Mutating a nanobody against a Halomonas DUF2170 family protein

The target, a DUF2170 family protein from Halomonas: MTSITSIKNDIAEHVMWNLDLQHDCIRITNDDEIDVYLAHHGHQIIIESLLFESDAVIDSASLNDHILRTHQLLPLSSVGIKNIGGVDYYIAFGALSSTSSSQDIIHEIDVLMSNIPKFVSAYSDHIRVGEPA

The starting nanobody (VHH): QVQLQESGGGLVQSGGSLRLSCAASRNWYLYYPVGWYRQAPGNQRELVASIRGGGRTNYVDSVKGRFTISRDIAENTVYLQMNSLNPEDTAVYYCKGDAFLNARHYSYWGKGTQVTVSS

In silico complex, binder last:
Amino acid sequence: MTSITSIKNDIAEHVMWNLDLQHDCIRITNDDEIDVYLAHHGHQIIIESLLFESDAVIDSASLNDHILRTHQLLPLSSVGIKNIGGVDYYIAFGALSSTSSSQDIIHEIDVLMSNIPKFVSAYSDHIRVGEPA
Amino acid sequence: QVQLQESGGGLVQSGGSLRLSCAASRNWYLYYPVGWYRQAPGNQRELVASIRGGGRTNYVDSVKGRFTISRDIAENTVYLQMNSLNPEDTAVYYCKGDAFLNARHYSYWGKGTQVTVSS
């Protein structure tokens, strides 16, 4: 089984990202300050990033239907909801086998980071932003 | 940190046209809604036009039929095409965009571009 520390060391040799080992994950931050969290769970590596809190959503049923119909249009990344510290977040994430190469892991992270602004933009009509329409 | 940059302002004769552009200063994409605002001397800044993520547009009545907001998603740029300009359109035009980063909401304003319409 690949350890989280081993994954961090392997990735660090090949990237310019900031890697911060936390309790049970790696926080990965790029130059645009996008945070991606990498965790190793058994046979799977999960990478994920926060999009927005559920509180920011005008009509969650409408947004959820739209997400389910559209999130697969962006490569390698999916959208879901995760409870973190008692707060529900919409997240973008990817999943890999724990046996994946460092190159595959780096590619997945790079794609996720590029998809974050695209997901936010695609779903922005459902988000409360305080401006009159 | 994302910064917005307006361009395309200038001096134009009444009845003329200008196209304003609003682009992000980094590789970040503009996040919607994106709005064009204007401020003439002595007035409050007012919304002129906006475009949302799904492409829906909104205009203040005084510019309907004359101004068109549009976007180029690939270039991360929002445009304001201003036709049939009159001296009352003279103002500094500002772009405003909204974004979420790591689930936090941010609003960004450009520095503004002057539009002057001569009679």
């Amino acid at each position: 089984m690949t350890s989280i520390t081993s994954i961090k060391n392997d990735i660090a040799e090949h990237v310019m990202w900031n890697l911060d080992l936390q309790h049970d994950c790696i926080r990965i931050t790029n130059d645009d300050e996008i945070d991606v969290y990498l965790a190793h769970h058994g046979h799977q590596i999960i990478i994920e990033s926060l999009l927005f809190e559920s509180d920011a959503v005008i009509d969650s049923a409408s947004l959820n239907d739209h997400i389910l119909r559209t999130h697969q249009l962006l490569p390698l990344s999916s959208v879901g909801i995760k409870n973190i510290g008692g707060v529900d977040y919409y997240i973008a994430f990817g999943a890999l086998s724990s046996t994946s190469s460092s190159q595959d892991i780096i590619h997945e992270i790079d794609v996720l980071m590029s998809n974050i602004p695209k997901f936010v933009s695609a779903y922005s009509d459902h988000i409360r932003v305080g401006e009159p329409a | 940190q994302v910064q917005l940059q307006e361009s395309g302002g200038g001096l134009v004769q009444s009845g003329g046209s200008l196209r304003l552009s609003c682009a992000a200063s980094r590789n970040w994409y503009l996040y919607y809604p994106v709005g064009w605002y204007r401020q003439a001397p002595g007035n409050q800044r007012e919304l002129v036009a906006s475009i949302r993520g799904g492409g829906r547009t909104n205009y203040v009545d005084s510019v309907k039929g004359r101004f068109t907001i549009s976007r180029d998603i690939a270039e991360n740029t929002v445009y304001l095409q201003m036709n049939s300009l009159n001296p009352e359109d003279t103002a500094v035009y500002y772009c405003k965009g909204d974004a979420f980063l790591n689930a936090r909401h941010y609003s960004y304003w450009g520095k503004g571009t002057q539009v002057t319409v001569s009679s």

The site combines a helical stretch (target P117 to D125), strands (including target E33 to D35, S49 to E53 and Y89) and loops (target D32 and I127 to E131), so it mixes hydrophobic side chains with acidic ones. Initially, CDR1 lies against target D32 and P117, CDR2 meets target D125, and CDR3 covers the strands and reaches target V129.

All the structures and binding effects here are computed predictions, and none has been measured. Numbering is sequential along each chain, with no antibody scheme, and residues belong to the nanobody unless marked as the target's. Each candidate is built on and compared with the template, meaning the best design so far.

1. N102M replaces a CDR3 asparagine that hydrogen-bonds to the backbone of target E33 and D35 and to the latter's side chain. The predicted binding outlook is strongly negative. The candidate cannot be placed reliably on the target, plausibly because methionine is longer and lacks the amide that made those bonds. N102 stays.

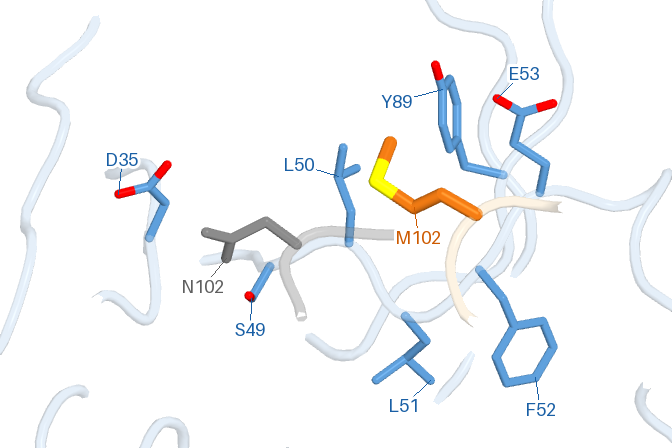
N102M laid onto the earlier pose, with the old side chain gray, the new one orange, and target residues including D35, L50 and F52 blue. Each close-up shows one of several predicted models, with close polar atoms joined by dashes; a bond that most other predictions lack is treated as absent in the text.

2. R52K changes a CDR2 arginine that forms a salt bridge with target D125. As a variant of the template, it is predicted to bind about equally well. Lysine still touches target D125, but the bridge disappears, as does the one from R26 to target D32, suggesting that neither adds much here. R52 is retained.

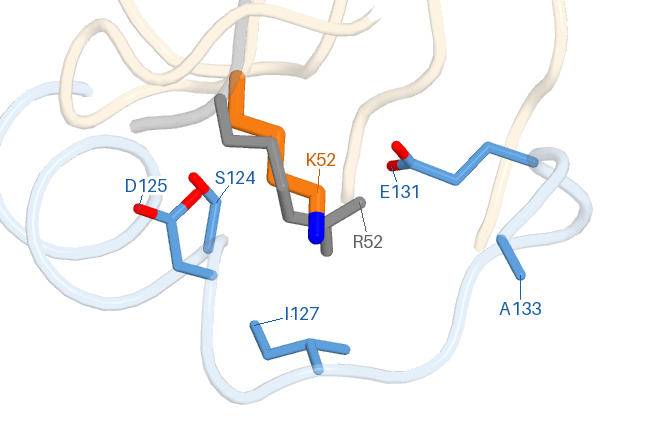
R52K beside target S124, D125 and I127.

3. F100L shrinks a CDR3 residue nestled among target F52, V120, I127 and V129. Scoring suggests better binding, and this becomes the template. Leucine keeps all but target V129, while Y31 gains contact with target S121 and R52 bonds to the backbone of target S124. A smaller hydrophobe may let the other loops settle against the helix.

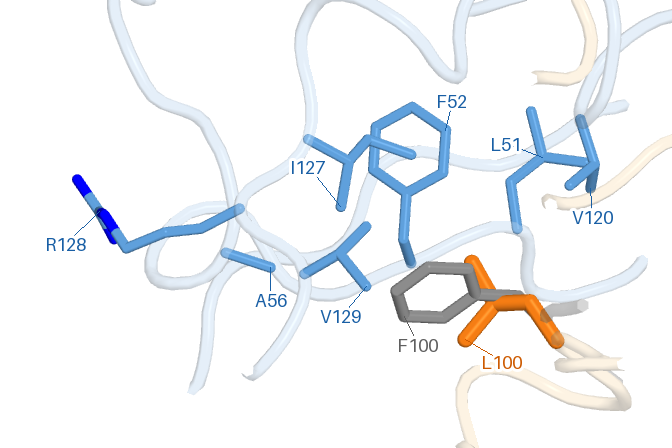
F100L among target F52, V120, I127 and V129.

4. Y29L, Y32F, G54S and H105R span all three CDRs. In the template, Y32 rests on target V120, G54 grazes target S121, S124 and D125, and Y29 and H105 have no lasting partner. The set is expected to improve binding and is carried forward. The nanobody shifts, F32 adds target P117, and S54 and R105 make only light contact. A103 gains a backbone bond with target L51, though N102 loses its bond to the target D35 side chain. No single mutation can take the credit.

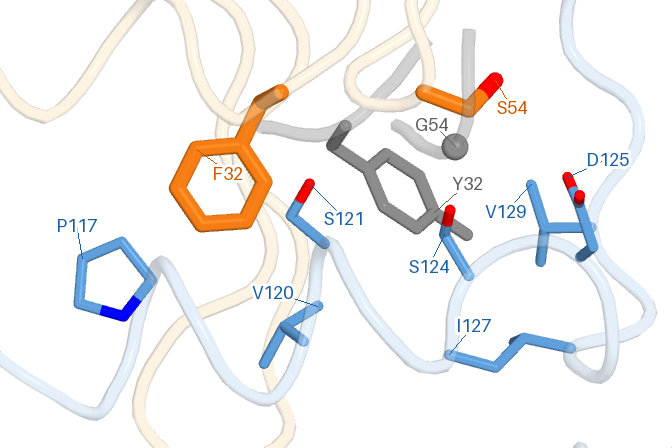
Y32F and G54S with target P117, V120, S121 and D125.

5. W28R replaces a CDR1 tryptophan that hydrogen-bonds to target D32 and lies against target P117. With it included, the nanobody is predicted to underperform the template, so it is dropped. Arginine touches target D32 without forming a salt bridge, and Y31 loses contact with target P117 and K118. The cost may come from unsettling the neighboring part of CDR1.

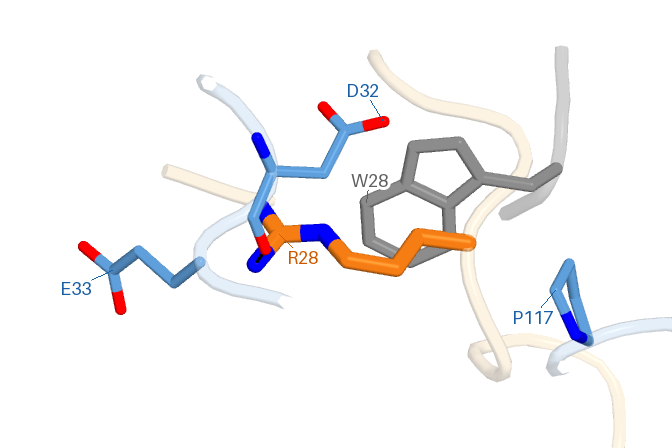
W28R near target D32, E33 and P117.

6. S107I alters a CDR3 serine with no stable target contact. Taken alone, it is predicted to bind about as tightly as the template. Isoleucine finds no partner either, which probably explains the indifference. The template is unchanged.

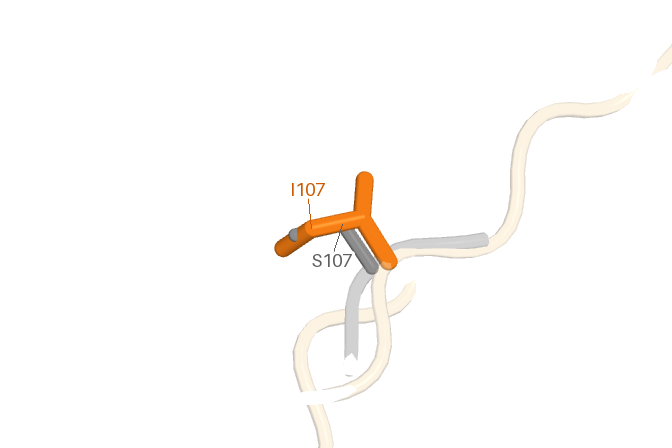
S107I, with no target residue close enough to draw.

7. W28I, Y31F, R56S and R105F come together. W28 contacts target D32 and P117, and Y31 lies along target P117, K118 and S121. R56 brushes target D125, and R105 target I127 and V129. The computed outlook is much weaker binding, and the set is discarded. In a shifted pose, F105 settles on target A56, I127 and V129, but F31 disengages, I28 keeps only target D32, and the R26 salt bridge goes. The CDR1 losses may outweigh the new hydrophobic contact.

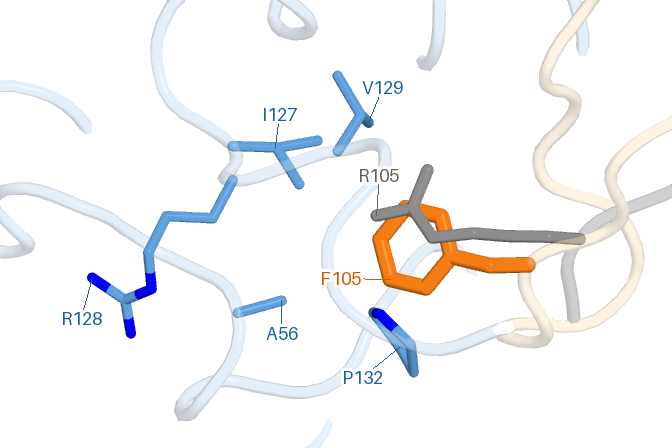
R105F beside target A56, I127 and V129.

8. Y31F by itself removes the hydroxyl from the ring lying along target P117, K118 and S121. This variant is modelled as an equally effective binder and is not adopted. Its contacts all survive, including the backbone bond to target S121. The hydroxyl seems dispensable, so Y31F alone is unlikely to explain candidate 7.

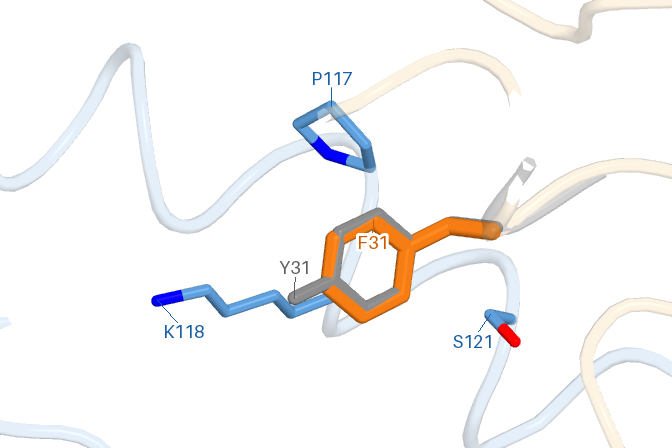
Y31F against target P117, K118 and S121.

9. F32Y, V34M, A99M and R105Q alter CDR1 and CDR3. F32 sits on target P117 and V120, R105 skims target I127 and V129, and V34 and A99 make no persistent contact. Scoring suggests far poorer binding, so the template stands. Y32 keeps the same partners, Q105 meets target V129, and neither methionine engages. The backbone bond between A103 and target L51 is lost, but CDR2 gains hydrogen bonds, so the contacts do not readily explain so large a drop.

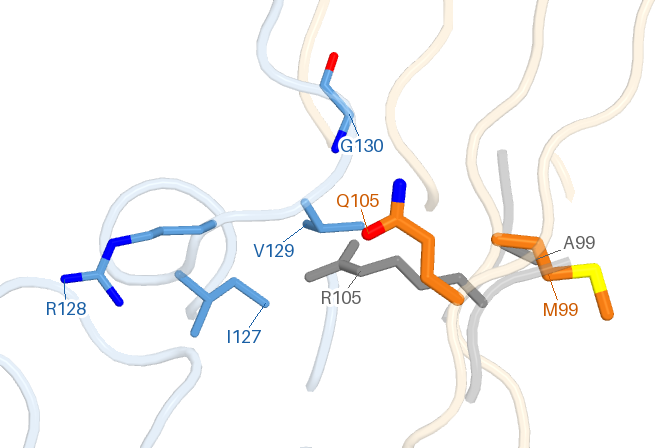
R105Q and A99M with target I127 to G130.

10. W28L, Y31F, P33V and S107I are combined. W28 holds target D32 and P117, Y31 holds target P117, K118 and S121, and P33 and S107 lack regular partners. The combination is expected to improve binding and becomes the template. The pose moves: L28 and F31 leave the interface, L29 and L30 take over target P117, and F32 moves to target S124. V33 just reaches target V129, while I107 stays free. Since Y31F and S107I are each neutral alone, W28L or P33V may drive the rearrangement, though neither is isolated.

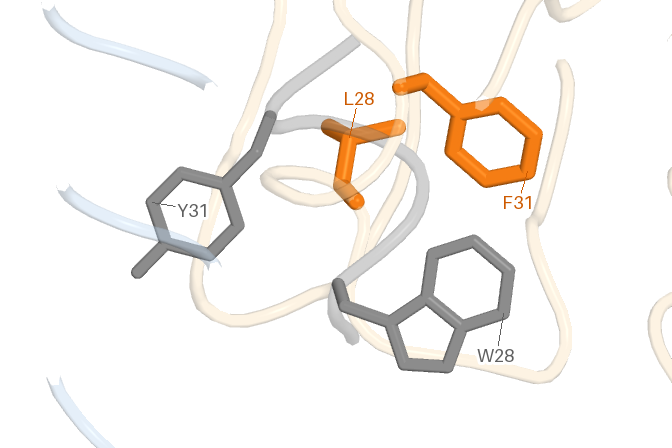
Y31F and W28L, with the old nanobody laid onto the new pose and no target residue close enough to draw.

11. S54R replaces a CDR2 serine that now hydrogen-bonds to target D125 and, through its backbone, to target S121 and S124. As long as it is included, predicted binding falls below the template's. Arginine loses those bonds and leans on target A122 instead, probably being too long for this close approach to the helix. S54 stays.

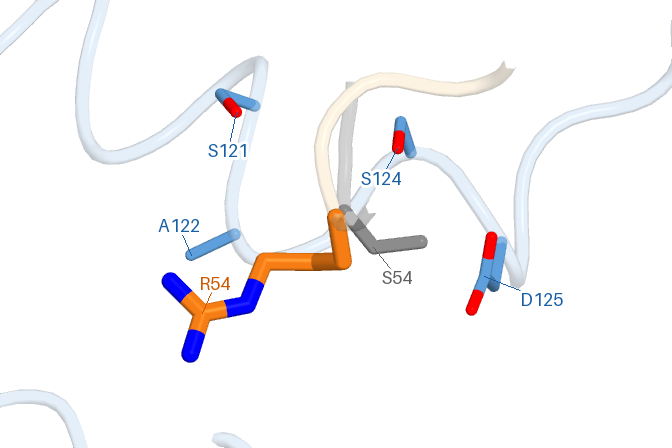
S54R beside target S121, A122, S124 and D125.

12. N27F changes a CDR1 asparagine resting on target P117. Taken alone, it is predicted to bind less tightly than the template and is left behind. The ring goes to target E33, and although L28 and L30 gain contacts, L29 loses target P117 and F32 loses target S124 and I127. The bulkier residue seems to pull CDR1 into a less useful arrangement.

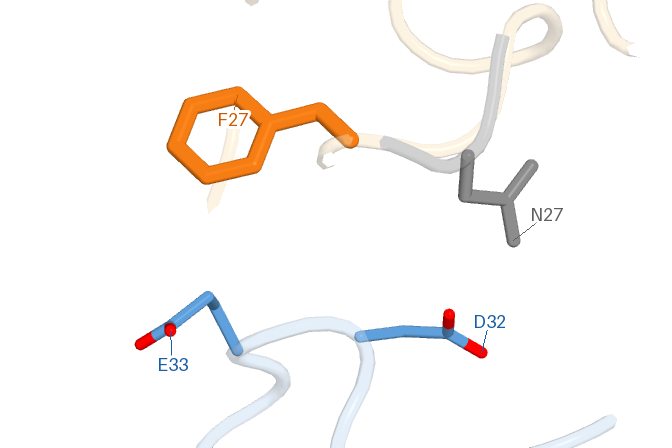
N27F near target D32 and E33, with the old nanobody laid onto the new pose.

13. L29F, L30G, S54D and L101K all change interface residues. L29 and L30 cover target P117, S54 bonds to the helix, and L101 lies on target E33 and I34. The modelled outlook is strongly negative, and none is kept. The pose shifts, leaving F29, G30 and D54 with only glancing contact, while K101 keeps its partners and adds a bond to the backbone of target D32. Lost leucine packing and an aspartate near the acidic target D125 are both plausible causes.

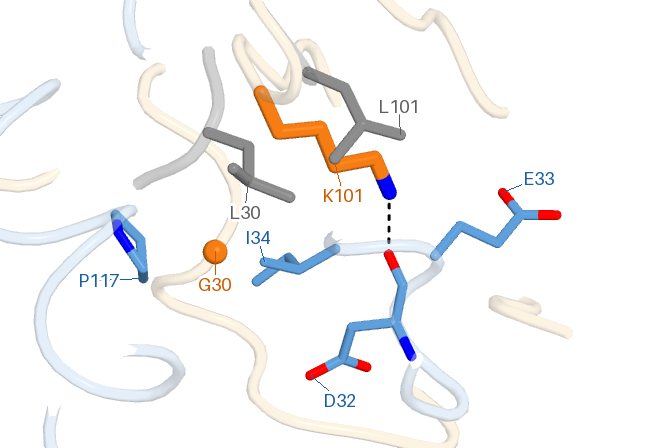
L101K and L30G with target D32, E33, I34 and P117.

14. A99M enlarges a CDR3 alanine that has no consistent target partner. As a variant of the template, it is a stronger predicted binder and is carried forward. Methionine has no such partner either, but A103 gains a backbone bond with target L50, and R105 bonds to the backbone of target G130. The effect is probably indirect, through the shape of CDR3. Candidate 9 contains the same mutation, so a poor combination need not rule out its parts.

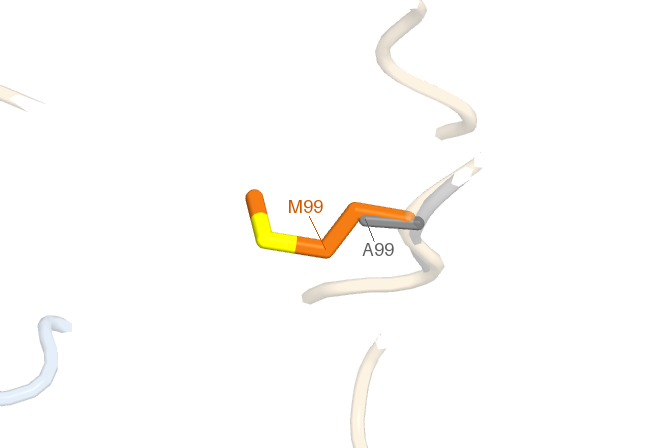
A99M, with no target residue near enough to be shown.

15. F32Y adds a hydroxyl to the CDR1 ring lying on target S124, I127 and V129. Scoring suggests essentially unchanged binding, and F32 remains. Tyrosine gives up target V129 and bonds to the backbone of target R128, while CDR3 picks up further contacts. These gains may only offset the lost packing and the cost of taking a hydroxyl out of water.

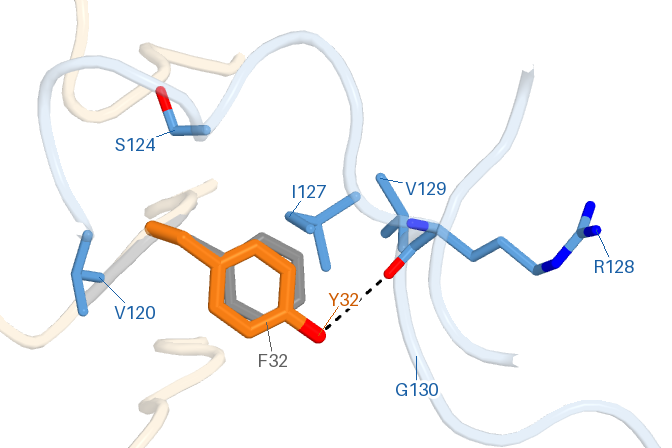
F32Y among target S124, I127, R128 and V129.

16. L30V, F32Q, L101M and A103Q change hydrophobic contacts in two loops. L30 touches target P117; F32 target S124, I127 and V129; L101 target E33 and I34; and A103 target L50, F52 and Y89. The set is expected to weaken binding greatly and is discarded. No reliable bound arrangement emerges. Glutamine may be too polar at 32 or too large at 103, but the effects cannot be separated.

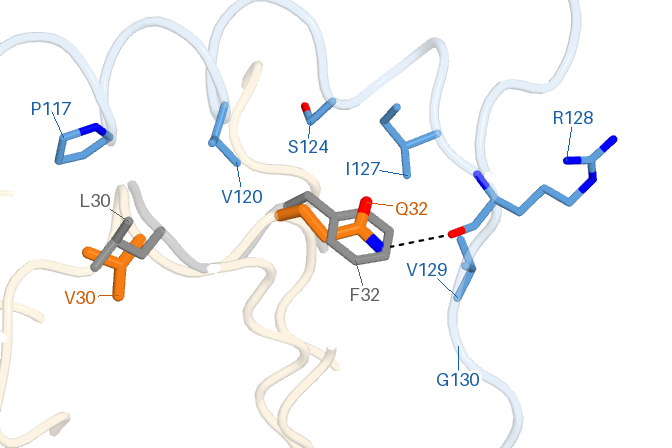
F32Q and L30V with target P117, S124, I127 and V129.

17. L29F, F32H, R52P and R105E are made together. L29 contacts target P117 and S121, and F32 target S124, I127 and V129. R52 bonds to the backbone of target S124 and I127, and R105 to that of target V129 and G130. With these included, the nanobody is predicted to fall far behind the template, which stays. F29 keeps its partners, but H32 retains only target I127, E105 only target G130, and P52 hardly reaches the helix. Proline cannot donate arginine's hydrogen bonds, and removing positive charge may also hurt at an acidic site.

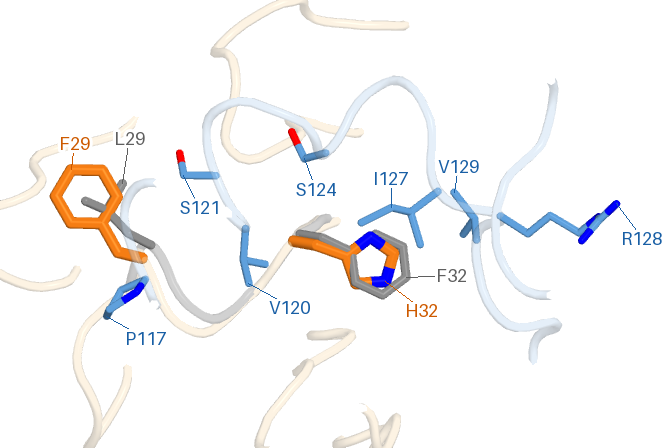
F32H and L29F with target P117, S121, I127 and V129.

The best design overall is candidate 14: QVQLQESGGGLVQSGGSLRLSCAASRNLLLFFVVGWYRQAPGNQRELVASIRGSGRTNYVDSVKGRFTISRDIAENTVYLQMNSLNPEDTAVYYCKGDMLLNARRYIYWGKGTQVTVSS

It carries W28L, Y29L, Y31F, Y32F, P33V, G54S, A99M, F100L, H105R and S107I. It is predicted to bind far better than the starting nanobody, with a confidently modelled interface.

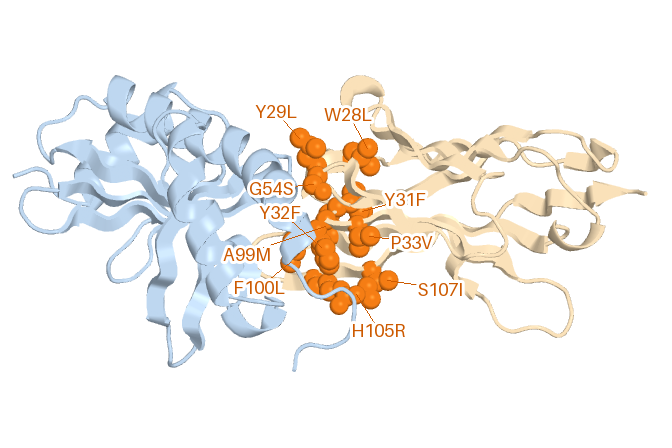
The final complex, with the target pale blue, the nanobody pale orange, and side chains that differ from the start as orange spheres.

For this target, the predictions favor a CDR3 that fits closely against the strands. That means leucine over phenylalanine at 100, against target F52, V120 and I127, and asparagine at 102 for the backbone of target E33 and D35. L101 and the small A103 complete that surface, though neither is varied alone. Methionine at 99 appears to help indirectly, and R105 bonds to the target's loop backbone.

Along the helix, the predictions favor leucines at 29 and 30 over target P117, phenylalanine or tyrosine at 32, and a hydrogen-bonding CDR2 of R52, G53 and S54 against target S121, S124 and D125. They disfavor methionine at 102, arginine at 54, phenylalanine at 27 and, in the earlier pose, arginine at 28. Glutamine or histidine at 32, proline at 52, aspartate at 54 and replacements for R105 also look risky, though that evidence comes only from combined mutations.